# Substitutions in a nanobody against a peptidase inhibitor family I36 protein

Target, peptidase inhibitor family I36 (possibly a single domain): MTRSPAVRRLTGVALAATAVTGLTLTTAGPASAATNKNGNVESGEFGLYYNSNYAGCVFDLLNSDGNFSGDYFRSSTSSQTCPGQGQSTDNNTASYWNRDVTAWEVYTKAGRAGIEGYLPLGYYGNASVTFKNEISSAYYF

Starting nanobody (VHH): QVQLQESGGGLVQPGGSLRLSCAASGSSFSSLTFGWYRQPPGKQREWVATINSNGETTYADSVKGRFAISRDNAKNTVYLQMNDLKPEDTAVYYCNAADEFLHSWGQGTQVTVSS

Modelled complex:
Amino acid sequence: MTRSPAVRRLTGVALAATAVTGLTLTTAGPASAATNKNGNVESGEFGLYYNSNYAGCVFDLLNSDGNFSGDYFRSSTSSQTCPGQGQSTDNNTASYWNRDVTAWEVYTKAGRAGIEGYLPLGYYGNASVTFKNEISSAYYF
Amino acid sequence: QVQLQESGGGLVQPGGSLRLSCAASGSSFSSLTFGWYRQPPGKQREWVATINSNGETTYADSVKGRFAISRDNAKNTVYLQMNDLKPEDTAVYYCNAADEFLHSWGQGTQVTVSS
């Protein structure tokens, strides 16, 4: 599966403003690129949080994921912890932030199975009773 | 089911303001997440702002500080206050209501920003 990469094209291209004359001794740091499953919901990613109200560790997806059982919550930094760290992401998410440019589908079973939910781009909300701590796969639309 | 009707679009000069309204009818207004989206001429629909059932808001970078989304649960209405409008804000603006099972769209209201 390939994704529309508009947001993801920010990697490494911040140099467009760099002057040819060498007067720019530093560029802005690398354009922030979304990194799959790094514990931070970056622009272009779909985030599934451990707790309601976008709290706790976040399972951040740049790409569709057909089986959450192989994934674990992690902190975005090595020096800090977050609630849920080290726990499986399978059946263990409670809120969402869709920072992607496309809609995402969530499913209560692995492999696009079980009950389907649909979250438009920009969606920011708690999982309903059907999906809270039940999600096992997710796919961008 | 939820039906949505937008209003408040029109022609405005750069730097001007408009307030869009989205009247919702049907059940469950207070439990839904609402968003404003826009489709500029010749481009794909893009996300503008979201307000969730708790009243928390998020915005696209291109409109932060200029646009404000709000909701009035007593009136079943969602608003988009648009300030400091620019020609690139020209688009058809759509209201959306959603949860995991429901996604309803309004018919859209045209906003045109030109001198």

Numbering is sequential along each chain, with no antibody scheme applied. All structures and outcomes here are computed, and none has been tested by experiment.

The site centres on the target's I115 to S128, mostly strand, together with N53, Y54, Y96, W97 and F131. It is rich in aromatic rings. The nanobody's framework residues Y37 and W47 rest against target L121, and CDR1 meets target Y123. CDR2 lies by target N53, Y54 and Y124, while CDR3 reaches target Y96, Y118, S128 and F131. Each round is built on, and compared with, the working design, meaning the best so far.

## Round 1: D99N

D99N is predicted to be neutral. The binder's CDR3 aspartate only grazes target Y118 and Y123, as does the asparagine, so the charge seems to matter little here. Binder F101 loses touch with target I115 at no evident cost. The working design keeps D99.

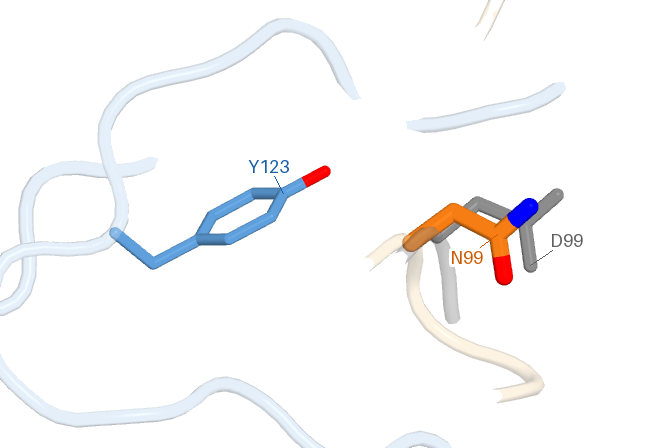
D99N beside target Y123, with the old side chain gray, the new one orange and the target blue. Dashes in these pictures mark polar contacts in a single prediction; a bond that most other predictions lack is treated as absent in the text.

## Round 2: H103I

With H103I, the design ranks about the same. The CDR3 histidine leans against target Y118, and isoleucine keeps that contact while reaching target P120. Binder E56 also gains a hydrogen bond to target Y54. The added contacts bring no clear advantage, and H103 stays.

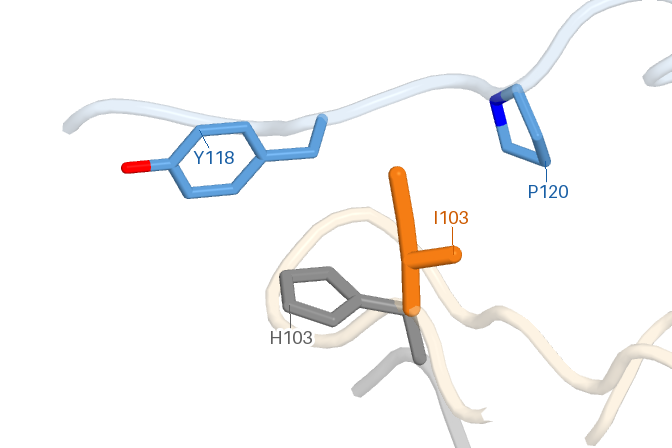
H103I with target Y118 and P120.

## Round 3: N52F + T58V

N52F + T58V is predicted to diminish binding sharply, and the model cannot place the binder reliably. In CDR2, N52 hydrogen-bonds to target Y54 and the backbone of Y124, while T58 lies against Y124. Phenylalanine is bulky and cannot make those bonds, a plausible cause, although the two substitutions are not separated. Both are dropped.

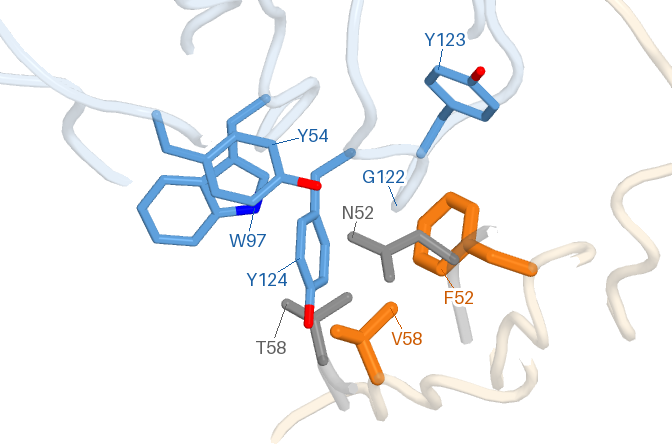
N52F + T58V among target Y54, W97, Y123 and Y124.

## Round 4: E100Q

E100Q is far less likely to bind, by the model, and yields no trustworthy complex. In CDR3, E100 hydrogen-bonds to target Y96 and to the side chain and backbone of S128, touches F131, and pairs its own backbone with that of Y118. Glutamine has nearly the same shape but is uncharged and swaps an acceptor oxygen for a donor group. This suggests that the site needs the carboxylate, and E100 is retained.

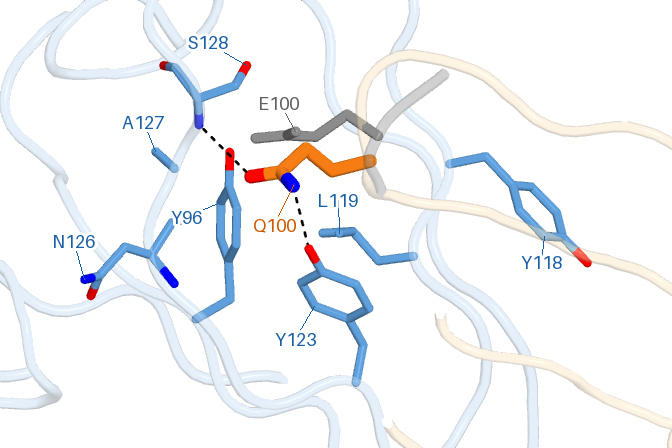
E100Q with target Y96, Y118 and S128.

## Round 5: E56L + D99K

The pair E56L + D99K ranks far lower, with the binder's position left uncertain. Both original residues are peripheral: E56 in CDR2 skims target Y54 and Y124, and D99 skims target Y118 and Y123. Such faint contacts do not explain the result. Removing two negative charges and adding a positive one may matter, but neither substitution can be singled out, and neither is kept.

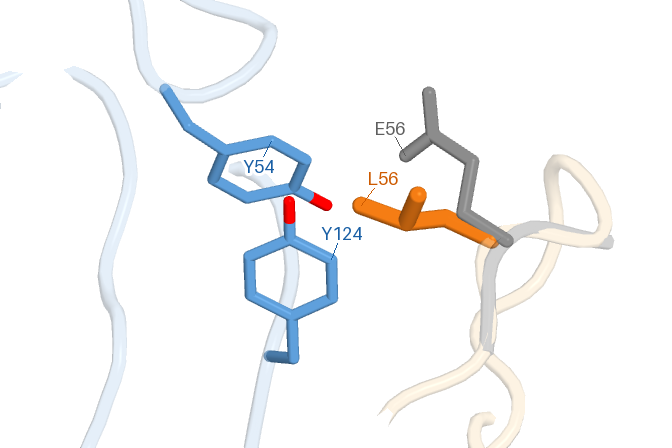
E56L near target Y54 and Y124, with the variant laid onto the earlier design's pose.

## Round 6: N52V + F101W

N52V + F101W is predicted to be strongly deleterious, and no dependable binding geometry emerges. Valine removes the polar group through which binder N52 bonds to target Y54 and Y124. Tryptophan enlarges the CDR3 ring that sits against target I115, T130 and F131. Either could be responsible, and the working design is unchanged.

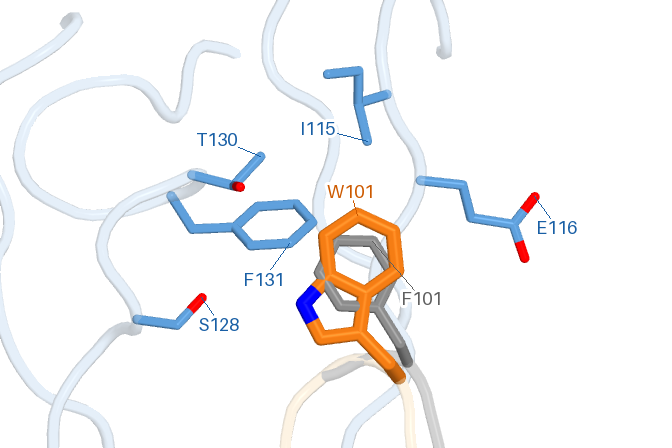
F101W with target I115, T130 and F131.

## Round 7: F101Y

F101Y ranks much lower. The tyrosine keeps contact with target T130 and F131, loses I115, and now touches and hydrogen-bonds to target S128. Since binder E100 also bonds to S128, the added hydroxyl may crowd that polar arrangement, though the contacts do not establish this. A new hydrogen bond is not necessarily a gain, and F101 stays.

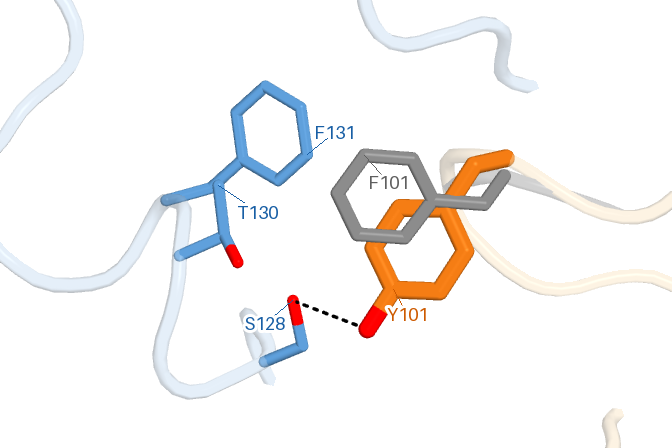
F101Y with target S128, T130 and F131, the old binder laid onto the new pose.

## Round 8: A98Y

By the model, A98Y is less likely to bind. The CDR3 alanine nestles against target P120 and Y123, and tyrosine meets the same residues. The contacts alone do not explain the drop, but a large ring that finds no new partner may simply fit less well than a methyl group. A98 is retained.

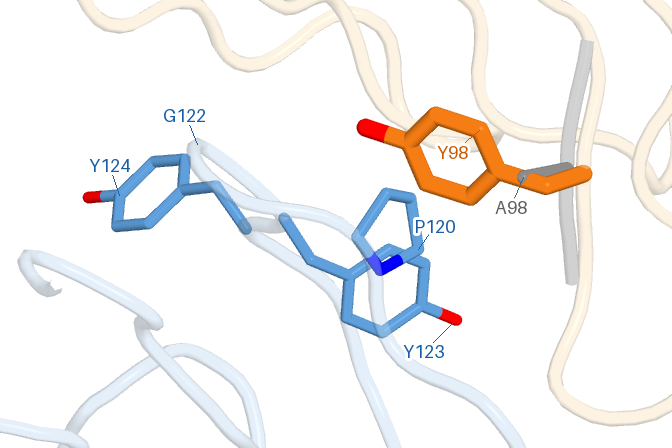
A98Y beside target P120 and Y123.

## Round 9: T58I

T58I is predicted to boost binding. The CDR2 threonine touches target Y124, whereas isoleucine reaches both Y124 and W97. It keeps threonine's branched shape but is longer and wholly nonpolar, which probably suits these aromatic rings. T58I enters the working design.

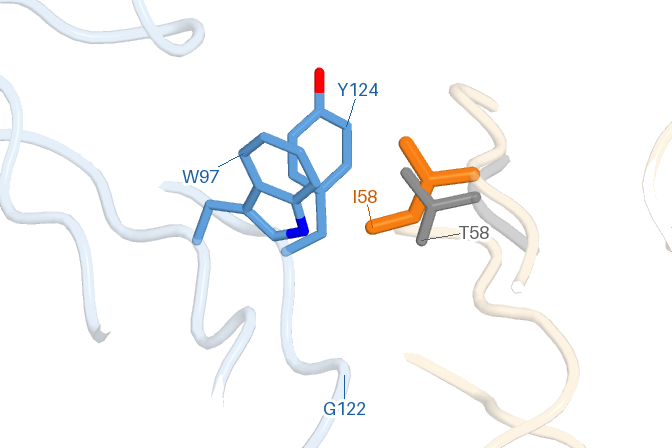
T58I with target W97 and Y124.

## Round 10: E100W

For E100W the prediction is a steep loss of binding, with no credible docked arrangement. Tryptophan cannot reproduce the glutamate's side-chain bonds to target Y96 and S128, and it needs much more room. As with glutamine, loss of the carboxylate is a likely cause. The substitution is discarded.

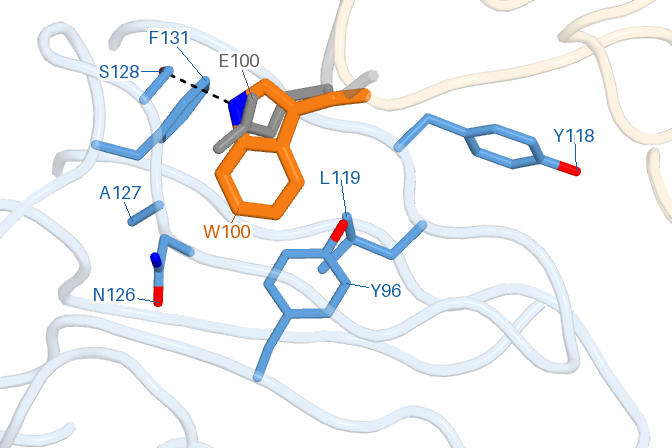
E100W among target Y96, Y118, S128 and F131.

## Round 11: F101L + H103N

F101L + H103N ranks higher. Leucine touches only target F131, giving up the phenylalanine's contacts with I115 and T130, while asparagine lies against target Y118 as histidine does. The interface gains no partner, so the contacts do not account for the improvement. Smaller side chains may let CDR3 settle more comfortably, but the credit belongs to the pair, and both are carried forward.

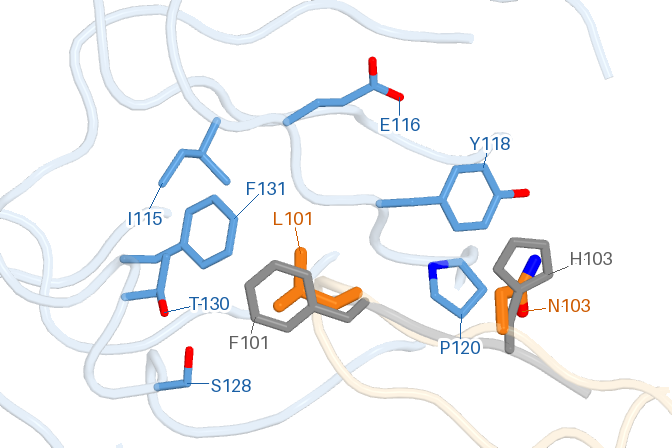
F101L + H103N with target I115, Y118, T130 and F131.

## Round 12: N52D

N52D is predicted to be beneficial. In the working design, N52 hydrogen-bonds to target Y54 and touches Y124, and aspartate keeps only the Y54 bond. Nearby, binder T33 gains hydrogen bonds to target Y123 and the backbone of Y124, and binder T50 comes against Y124. A carboxylate is a good acceptor for a tyrosine hydroxyl, and it may also help CDR1 and CDR2 seat along the target strand. N52D joins the working design.

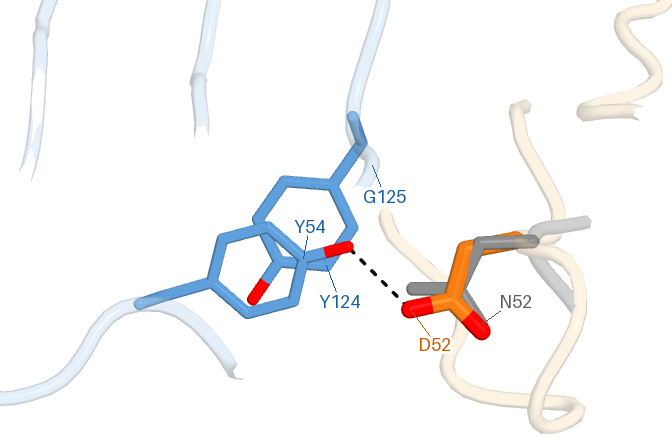
N52D with target Y54, Y124 and G125.

## Round 13: D52N + E100P

D52N + E100P is predicted to diminish binding greatly. Asparagine still bonds to target Y54, but the T33 and T50 contacts gained in round 12 disappear. Proline keeps a backbone bond to target Y118 and touches Y96, G117, L119, Y123 and F131, yet forfeits the bonds to Y96 and S128. The pair undoes a favorable substitution and removes the E100 carboxylate, so both may contribute. Neither is kept.

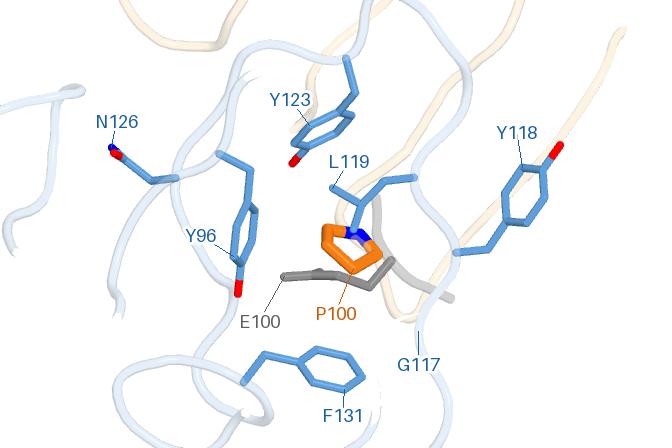
E100P among target Y96, Y118, L119, Y123 and F131.

## Round 14: E100Y

The E100Y variant ranks far below the working design. Its ring spreads over target Y96, L119, Y123, A127, S128 and F131, but all of the glutamate's hydrogen bonds vanish, including the backbone pairing with Y118. Binder T33 also loses its bond to target Y123. Broader contact apparently cannot replace this polar anchor, so E100 stays.

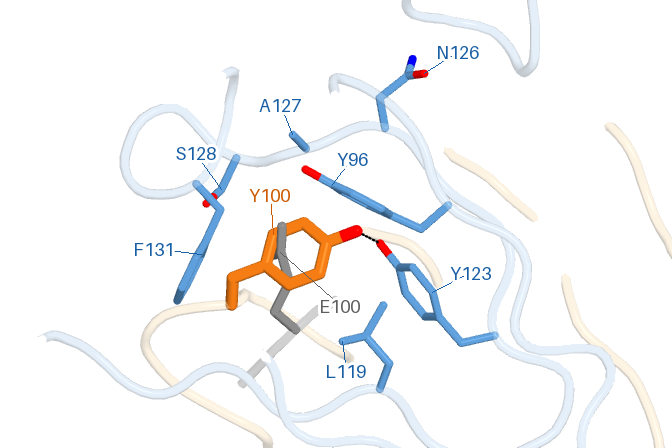
E100Y among target Y96, L119, Y123, S128 and F131.

## Round 15: T33I + E100D

T33I + E100D is much less likely to bind, by the model, which finds no convincing placement. Isoleucine lacks the hydroxyl that lets T33 in CDR1 bond to target Y123 and the Y124 backbone. Aspartate keeps the charge of E100 but has less reach toward target Y96. This round cannot apportion the loss, and both are rejected.

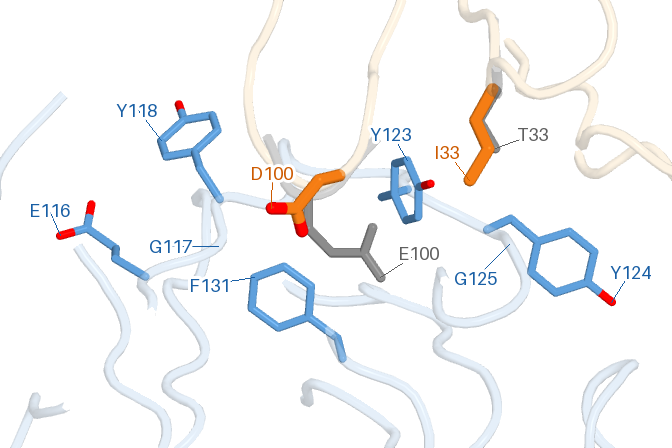
T33I + E100D near target Y118, Y123, Y124 and F131, with the variant laid onto the earlier design's pose.

## Round 16: D52S + N103Q

D52S + N103Q is predicted to be deleterious. Serine keeps the bond to target Y54 and touches Y124, glutamine adds target P120 to the Y118 contact, and binder E56 comes against target Y54. However, binder T33 loses its bond to target Y123. The result fits a preference for aspartate at 52, though glutamine may contribute. The working design keeps D52 and N103.

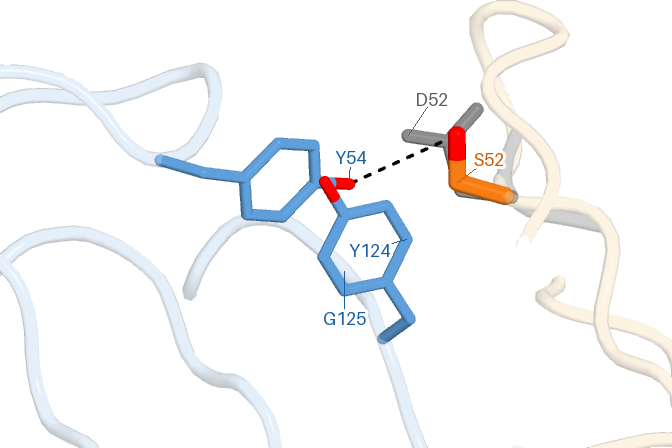
D52S with target Y54, Y124 and G125.

## Round 17: E100D

On its own, E100D ranks far lower. The shorter side chain touches target S128 and T130 and bonds to their backbones, abandoning Y96, Y118 and F131. The binder shifts: Y37 meets target P120 and D52 leans on target Y54 and Y124, while A98 leaves target P120 and T33 loses its bond to target Y123. Charge without glutamate's length appears insufficient, and this substitution alone could account for round 15. E100 is retained.

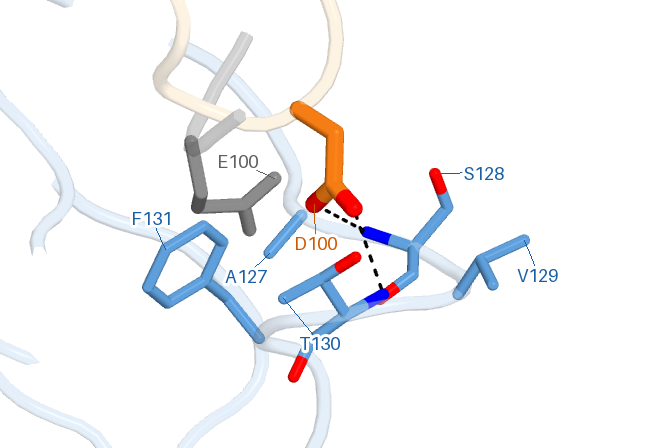
E100D with target S128, T130 and F131, the old binder laid onto the new pose.

## Round 18: A98V

A98V is predicted to diminish binding substantially. Valine touches target P120 and Y123 as alanine does, but binder T33 loses its bond to Y123. The contacts only partly explain so large a drop. Taken with A98Y, it suggests that extra bulk here disturbs the fit against Y123. A98 stays.

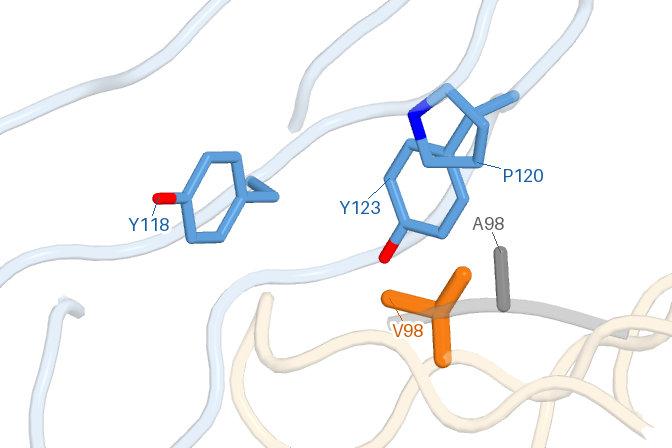
A98V with target Y118, P120 and Y123.

## The resulting design

The best design overall carries N52D + T58I + F101L + H103N. It ranks far higher than the start, and its interface is predicted with confidence.

Final nanobody: QVQLQESGGGLVQPGGSLRLSCAASGSSFSSLTFGWYRQPPGKQREWVATIDSNGETIYADSVKGRFAISRDNAKNTVYLQMNDLKPEDTAVYYCNAADELLNSWGQGTQVTVSS

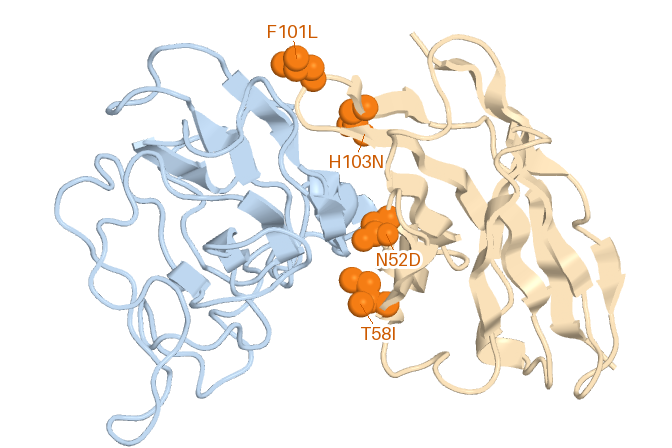
The whole final complex, with the target pale blue, the binder pale orange and the side chains that differ from the start as orange spheres.

## What this target wants

Above all, the predictions favor glutamate at binder position 100, bonding to target Y96 and S128 while its backbone pairs with target Y118. Every replacement tried ranks far lower, whether amide, shorter acid, aromatic or proline (the last tested only in a pair).

In CDR2, they favor aspartate at 52, facing target Y54, and nonpolar isoleucine at 58, against target W97 and Y124. Hydrophobic residues at 52 appear only in pairs, both ranking far lower. The T33 hydroxyl seems worth preserving, since its bond to target Y123 arrives with an improvement and is missing from several lower-ranked variants. Binder Y37, W47, T50 and N54 meet target L121, G122, Y124 and N53, but are never varied, so their preferences are unknown.

Elsewhere in CDR3, the model favors modest side chains: alanine at 98, and leucine at 101 together with asparagine at 103. Asparagine at 99 and isoleucine at 103 are tolerated. The predictions argue against enlarging 98, placing tyrosine at 101, or trading the hydrogen bonds of E100 for broader nonpolar contact.